The target is a signal transduction histidine kinase dimerisation/phosphoacceptor domain-containing protein from a Gemmatimonadaceae bacterium.

Target sequence: MVDSRNDESAGDCEERIAKFQQLAARLQHDINSPLTALLAEAQMLALDERLPEVHSADVEQIVELARRVAAVVRELDSLRGEVAPA

Starting antibody Fv, numbered sequentially along each chain: VH: QVQLQQSGAELVRPGTSVKVSCKASGYSFTILVIEWIKQRPGQGLEWIGVIYSQVDFVNYNEKFRVKATLTADKSSSTAYMQLSSLTSDDSAVYFCARADGAYWGQGTLVTVSA VL: DIVMTQAAPSVPVTPGESVSISCRSSKSLVNSNGINQLFWFLQRPGQSPQVLIYRASNRASGVPDRFSGSGSGTAFTLRISRVEAEDVGVYYCMQALDTPYTFGSGTRLEIK

Backbone model:
Amino acid sequence: MVDSRNDESAGDCEERIAKFQQLAARLQHDINSPLTALLAEAQMLALDERLPEVHSADVEQIVELARRVAAVVRELDSLRGEVAPA
Amino acid sequence: QVQLQQSGAELVRPGTSVKVSCKASGYSFTILVIEWIKQRPGQGLEWIGVIYSQVDFVNYNEKFRVKATLTADKSSSTAYMQLSSLTSDDSAVYFCARADGAYWGQGTLVTVSA
Amino acid sequence: DIVMTQAAPSVPVTPGESVSISCRSSKSLVNSNGINQLFWFLQRPGQSPQVLIYRASNRASGVPDRFSGSGSGTAFTLRISRVEAEDVGVYYCMQALDTPYTFGSGTRLEIK
Repeated sequence: MVDSRNDESAGDCEERIAKFQQLAARLQHDINSPLTALLAEAQMLALDERLPEVHSADVEQIVELARRVAAVVRELDSLRGEVAPA
Repeated sequence: QVQLQQSGAELVRPGTSVKVSCKASGYSFTILVIEWIKQRPGQGLEWIGVIYSQVDFVNYNEKFRVKATLTADKSSSTAYMQLSSLTSDDSAVYFCARADGAYWGQGTLVTVSA
Repeated sequence: DIVMTQAAPSVPVTPGESVSISCRSSKSLVNSNGINQLFWFLQRPGQSPQVLIYRASNRASGVPDRFSGSGSGTAFTLRISRVEAEDVGVYYCMQALDTPYTFGSGTRLEIK
């Protein structure tokens, strides 16, 4: 007596949720890896005494933009079924 | 001159939590960037993750994403790693290191004893 | 994950001679700027690791010039000339191209 379309729809929904969760995890990985490298390079540049003082603000802006990207990427935690701790 | 000083050895029971500290000193920081590495006795090295506290960024090795929590206190230049739900597999020496690999803490031995 | 392979678990050497330690990666470590993201570390007995080489061939500050790194892509070599007793320890390669960063299993340098 079970509608076969309901069974297929429920299976399709579970499959689609799993694909979105896989996509969210992949996007976080694909963005967080280069973001890790970007922040590491910015840190090394900020520590380099050869950096002209006029460019210190440029380095700070790069770090702030990276912070904004990281915040957006963290929103994918909720799609993965997680709530980030504070 | 530049130092990463870690908290002392821990002997803990399974199922509990432990928090390891890593205090940076010896130069001015505007960004505290600390990596954490696990080494089991006689074994190789595993990267746990990195914390960039100034920008609220943490990136974990997925293997450790549930096990480890990385935090920092910028005012004291101290990074922390908390390990939860401890098992014997968590028994290891844990290192903090600056992101360029140039400075490492002395290591913190965590022993989980049933 | 990028797999790092150090095929030799140990390498014996006579003091004063040269030795080479090999490391391979499962994927090219060349980034978009043409730079190999490979590190070499030494862990002496009872000590923390210390960086020897970054970007495959650059010596870290304070590292003697008898240590040199070479290679590109997926195959890398650390060369130690005129080996001294203080060089005893375990040598690790590590890739920093893609997270999680990963280490080779280590190669122990042993004095004969």

All structures and binding outcomes here are computed predictions, not laboratory measurements.

The first candidate is heavy-chain Leu32Met + Ala99Leu, in CDR-H1 and CDR-H3, where neither original residue holds a steady contact with the target. Predicted affinity increases, and this design becomes the incumbent, the base for further mutations. Leu99 rests against target Ala40, while Met32 grazes target Gln43. The larger leucine plausibly fills space over the small alanine, though neither mutation can be credited alone.

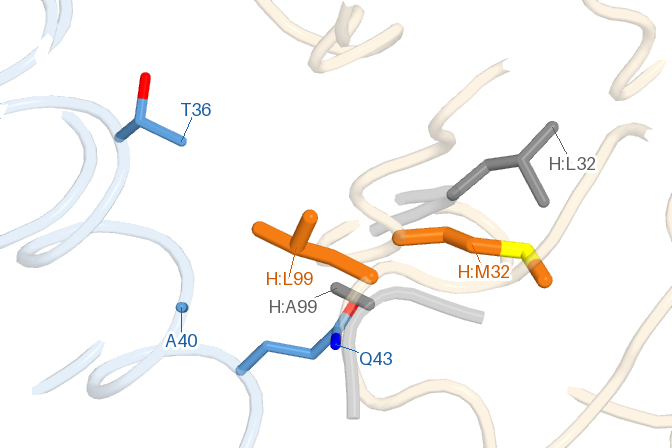
Heavy-chain Leu32Met + Ala99Leu, with old side chains in gray, new ones in orange, and target Thr36, Ala40 and Gln43 in blue. Only one of the repeated predictions is pictured each time, with dashes for its possible hydrogen bonds; the discussion ignores those that don't recur across predictions.

Light-chain Tyr54Val + Thr99Ser alters a framework tyrosine that brushes target Met44 and a CDR-L3 threonine that contacts target His29, Ser33 and Thr36. The score is about level, and the incumbent stays. Ser99 keeps the backbone hydrogen bonds to His29 and Ser33, but the side-chain bond to Ser33 and the contacts with Thr36 and Met44 disappear. The backbone may matter most at position 99.

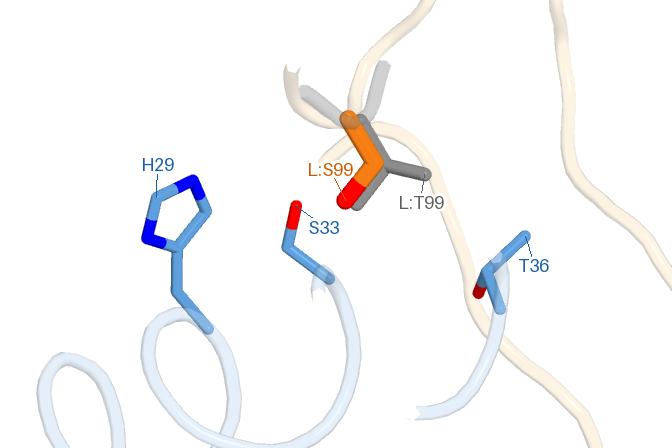
Light-chain Thr99Ser beside target His29, Ser33 and Thr36.

Heavy-chain Tyr52Phe removes the hydroxyl from a CDR-H2 ring lying against target Leu39 and Val63. Predicted affinity is essentially unchanged, so the mutation is not kept. Phe52 covers target Thr36, Leu39 and Ala40, while heavy-chain Ile31 and Val33 lose contacts with target Gln43. The gains and losses may cancel.

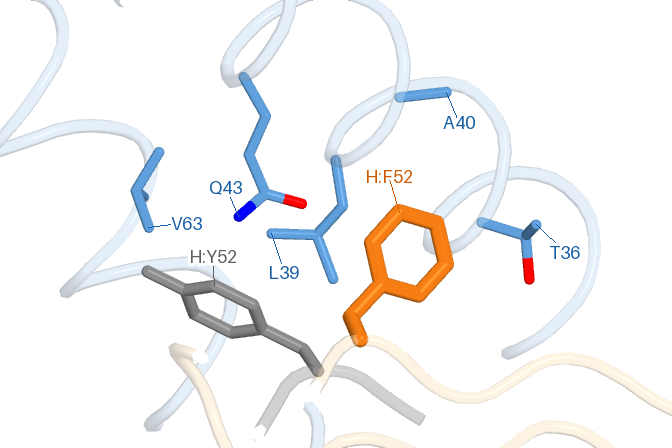
Heavy-chain Tyr52Phe among target Thr36, Leu39, Ala40, Gln43 and Val63.

Next is heavy-chain Asp100Pro + light-chain Tyr101Ile. The CDR-H3 aspartate skims target Gln43, Met44 and Leu47, and the CDR-L3 tyrosine leans on target Thr36. The candidate is far inferior by the score and is dropped. It cannot be placed reliably on the target, so its contacts are unknown. Proline restricts the backbone and could distort CDR-H3, but either mutation may be responsible.

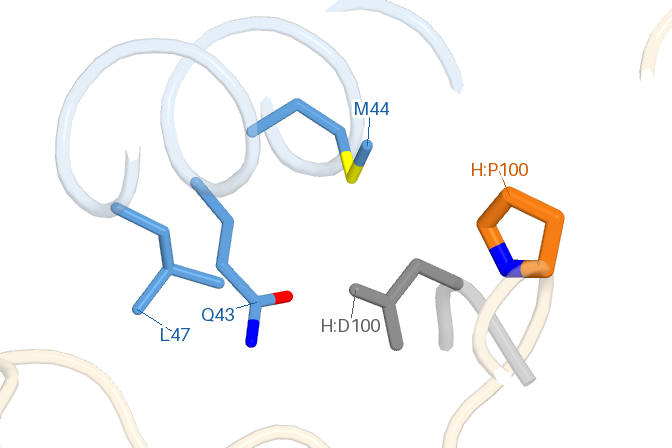
Heavy-chain Asp100Pro with target Gln43, Met44 and Leu47.

Heavy-chain Phe57Ile + light-chain Asp98Tyr replaces a CDR-H2 ring seated among target Asn32, Leu35, Thr36, Leu39 and Ala70, and a CDR-L3 aspartate hydrogen-bonded to target Ser33. This design is predicted to bind far more weakly and is set aside. No dependable binding geometry emerges. Isoleucine may be unable to cover the ring's broad, largely nonpolar patch, although its effect is not isolated.

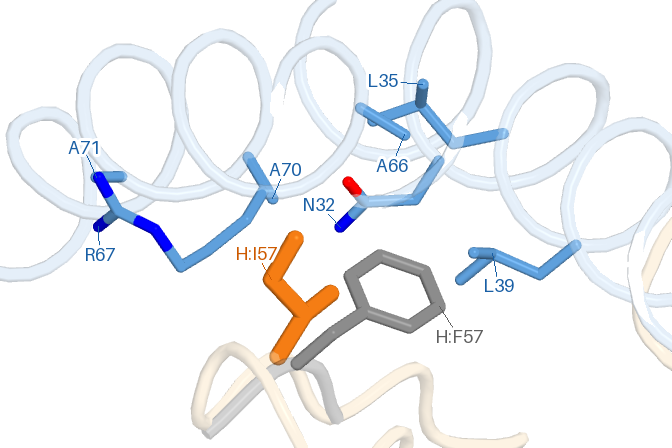
Heavy-chain Phe57Ile, laid onto the incumbent's pose, near target Asn32, Leu35, Leu39 and Ala70.

Light-chain Ile35Asn changes a CDR-L1 residue with no lasting target contact. The score hardly moves, and the incumbent stands. Asparagine does not engage the target either, which probably explains the tie, and the contacts lost elsewhere, by heavy-chain Ile31 and light-chain Asp98, carry no evident cost.

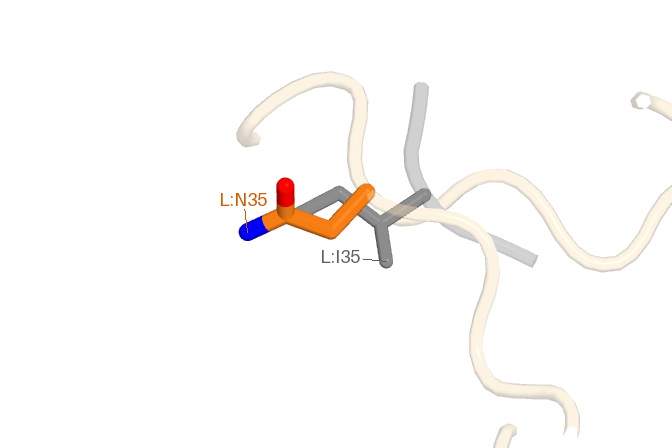
Light-chain Ile35Asn, with no target residue near enough to draw.

Light-chain Tyr101His exchanges the ring against target Thr36 for a smaller, more polar one. Predicted affinity holds steady, and tyrosine is retained. His101 makes no stable contact, so the tyrosine's packing appears dispensable. That shifts suspicion for the earlier loss toward heavy-chain Asp100Pro, though isoleucine need not be tolerated as histidine is.

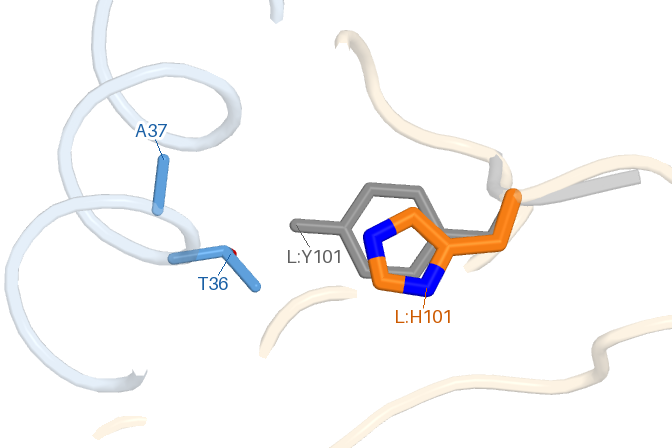
Light-chain Tyr101His next to target Thr36 and Ala37.

Heavy-chain Val33Ala trims a CDR-H1 residue that both presses on target Gln43 and bonds to it through the backbone. The candidate is superior by the score and becomes the incumbent. Ala33 keeps the hydrogen bond, and the backbones of heavy-chain Thr30 and Ile31 now bond to Gln43 too, while the Ile31 side chain shifts to target Leu47. A smaller residue probably lets the loop settle around the glutamine's amide, which can both donate and accept hydrogen bonds.

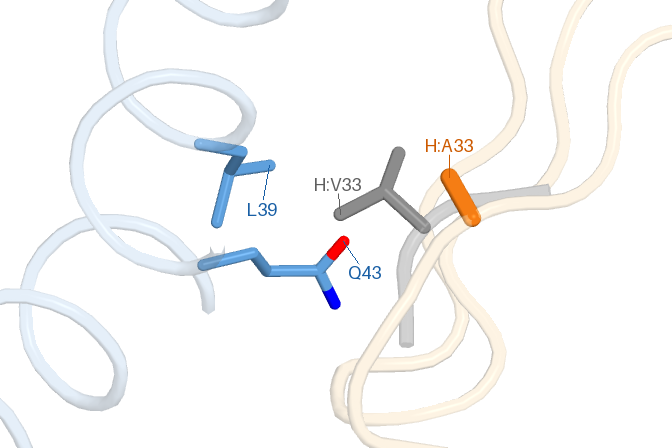
Heavy-chain Val33Ala with target Leu39 and Gln43.

Light-chain Asp98Thr replaces an aspartate that now only grazes target Ser33. The result is a tie by the score, and the mutation is left out. Thr98 forms a hydrogen bond with Ser33, which may do little more than replace bonds to water.

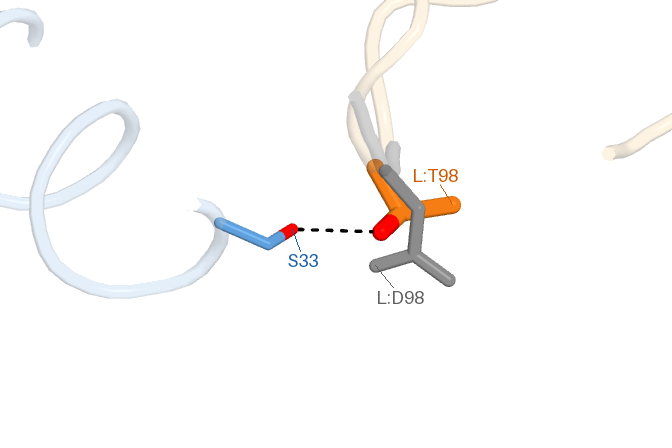
Light-chain Asp98Thr beside target Ser33.

Heavy-chain Tyr52Phe returns on the current incumbent, where the tyrosine lies against target Thr36, Leu39, Ala40 and Gln43 and hydrogen-bonds to the backbone of Thr36 and Ala40. The candidate is predicted to bind more tightly and takes over as incumbent. Phe52 preserves the packing without those bonds, and heavy-chain Asn59 gains a bond to the backbone of target Asn32. With heavy-chain Ala33 in place, the ring may sit where burying a hydroxyl costs more than its bonds repay. That would explain why the same mutation is neutral alongside Val33.

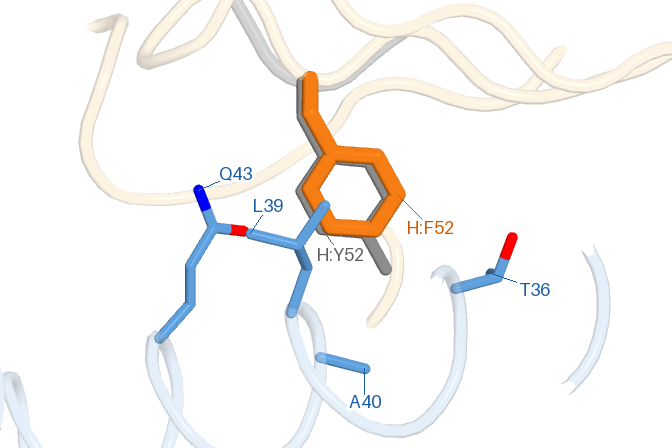
Heavy-chain Tyr52Phe against target Thr36, Leu39, Ala40 and Gln43.

Heavy-chain Ser53Ala takes the hydroxyl from a CDR-H2 residue that has no persistent partner on the target. Predicted affinity is about the same, and serine stays. Alanine also finds no partner, suggesting that this hydroxyl matters little to the interface.

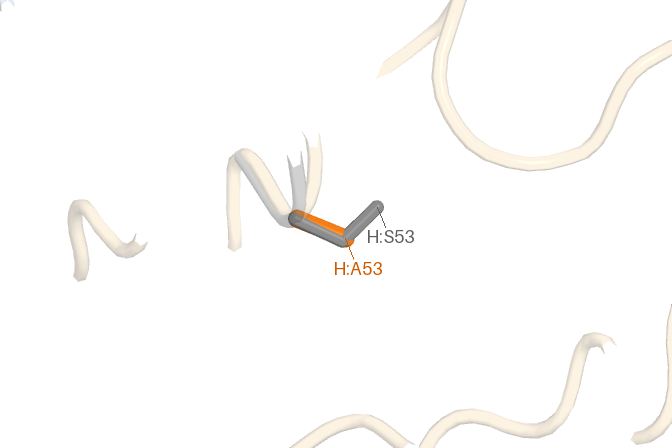
Heavy-chain Ser53Ala, with no target residue within drawing range.

Light-chain Ile35Asn is tried again, with the isoleucine still out of steady contact. The score is again level, and the incumbent is unchanged. Asn35 remains unengaged, so the heavy-chain changes apparently give this position no new role.

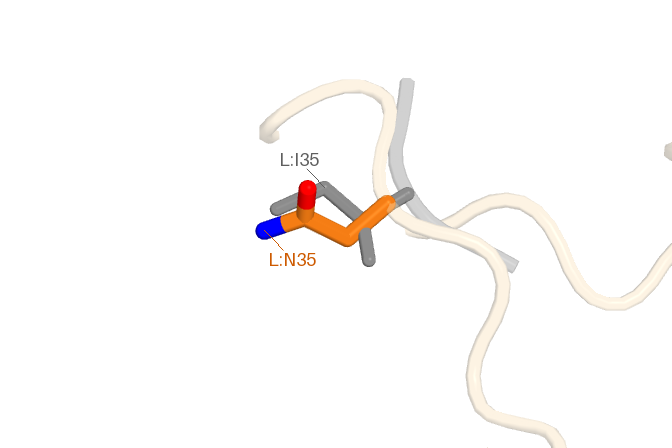
Light-chain Ile35Asn, with no target residue close enough to appear.

Light-chain Asp98Phe puts an aromatic ring in place of the aspartate that brushes target Ser33. Predicted binding is comparable, and the mutation is not adopted. Phe98 makes the same glancing contact, so the position seems permissive. This makes heavy-chain Phe57Ile the likelier cause of the loss seen when it is paired with light-chain Asp98Tyr.

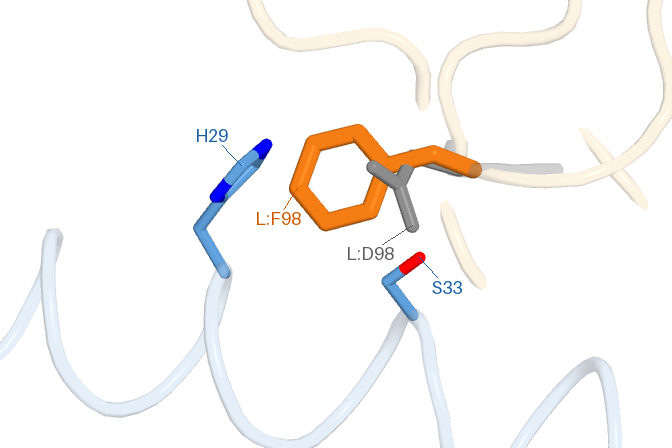
Light-chain Asp98Phe near target His29 and Ser33.

Light-chain Gln37Met + Ala60Gly changes a CDR-L1 glutamine in faint contact with target Glu41 and a CDR-L2 alanine with no steady contact. The candidate is neither superior nor inferior by the score, and the incumbent remains. Neither new residue engages the target, suggesting that the glutamine's contact contributes little.

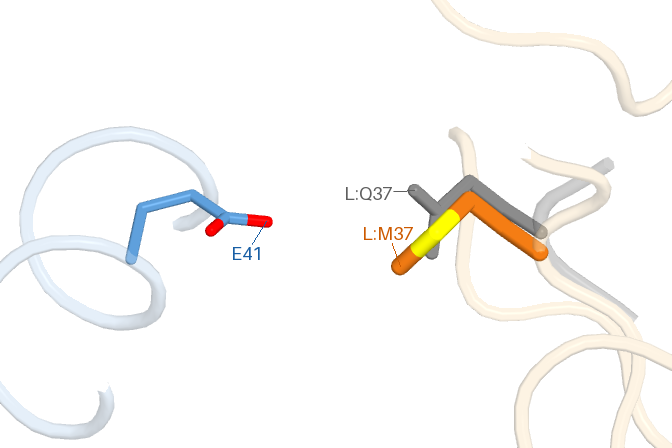
Light-chain Gln37Met with target Glu41.

Heavy-chain Phe52Asn + Val55Glu changes the ring on target Thr36, Leu39, Ala40 and Gln43, along with a CDR-H2 valine against target Leu39 and Arg67. Predicted affinity decreases sharply, and both mutations are discarded. Asn52 hydrogen-bonds to Gln43, but heavy-chain Thr30 and Gln54 lose their bonds to it. Glu55 only skims target Arg74 and forms no salt bridge. Lost nonpolar packing around Leu39 is the likely cause, with each mutation's share unknown.

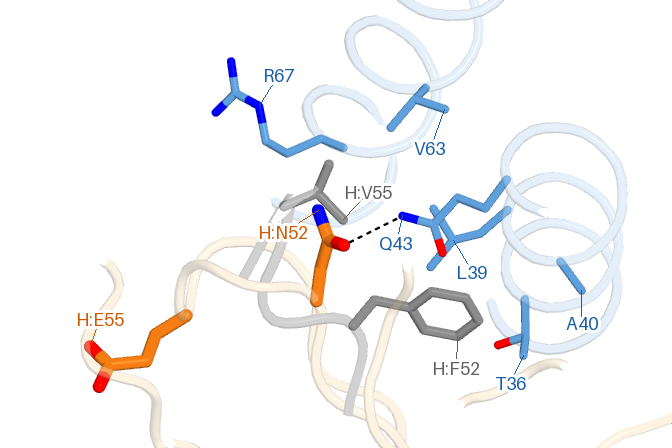
Heavy-chain Phe52Asn + Val55Glu among target Thr36, Leu39, Ala40, Gln43, Val63 and Arg67.

The best design overall carries heavy-chain Leu32Met + Val33Ala + Tyr52Phe + Ala99Leu with the original light chain. It is far superior to the start by the score, and its interface is predicted with moderate confidence.

Final sequence: VH: QVQLQQSGAELVRPGTSVKVSCKASGYSFTIMAIEWIKQRPGQGLEWIGVIFSQVDFVNYNEKFRVKATLTADKSSSTAYMQLSSLTSDDSAVYFCARLDGAYWGQGTLVTVSA VL: DIVMTQAAPSVPVTPGESVSISCRSSKSLVNSNGINQLFWFLQRPGQSPQVLIYRASNRASGVPDRFSGSGSGTAFTLRISRVEAEDVGVYYCMQALDTPYTFGSGTRLEIK

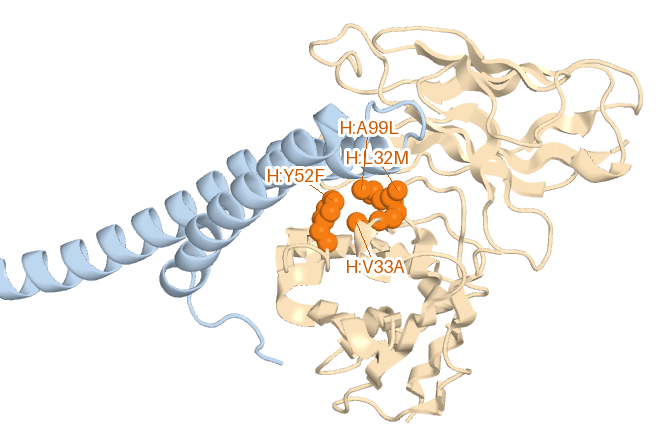
The whole final complex, with the target in pale blue, the binder in pale orange and the side chains that differ from the start as orange spheres.

The predictions favor nonpolar cover for the target's helical face from Asn32 to Leu47. On the heavy chain, that means phenylalanines at 52 and 57, with Val55, around target Leu39. Heavy-chain Leu99 and Met32, tested only together, end up on target Ala40 and Met44. Target Gln43 is best met by CDR-H1 backbone hydrogen bonds, with a small side chain at heavy-chain 33, and only in that setting does Phe52 outperform tyrosine.

Polar contacts surround this core. Light-chain Thr99 bonds through its backbone to target His29 and Ser33. Light-chain Arg55 and heavy-chain Glu62 and Arg65 form salt bridges with target Glu41, Arg80 and Asp77 respectively, though their worth is untested.

The mutations tried at heavy-chain 53 and across the light chain offer no predicted gain. On the evidence of paired mutations, the changes to avoid are polar or charged replacements at heavy-chain 52 and 55, loss of the ring at heavy-chain 57, and proline at heavy-chain 100.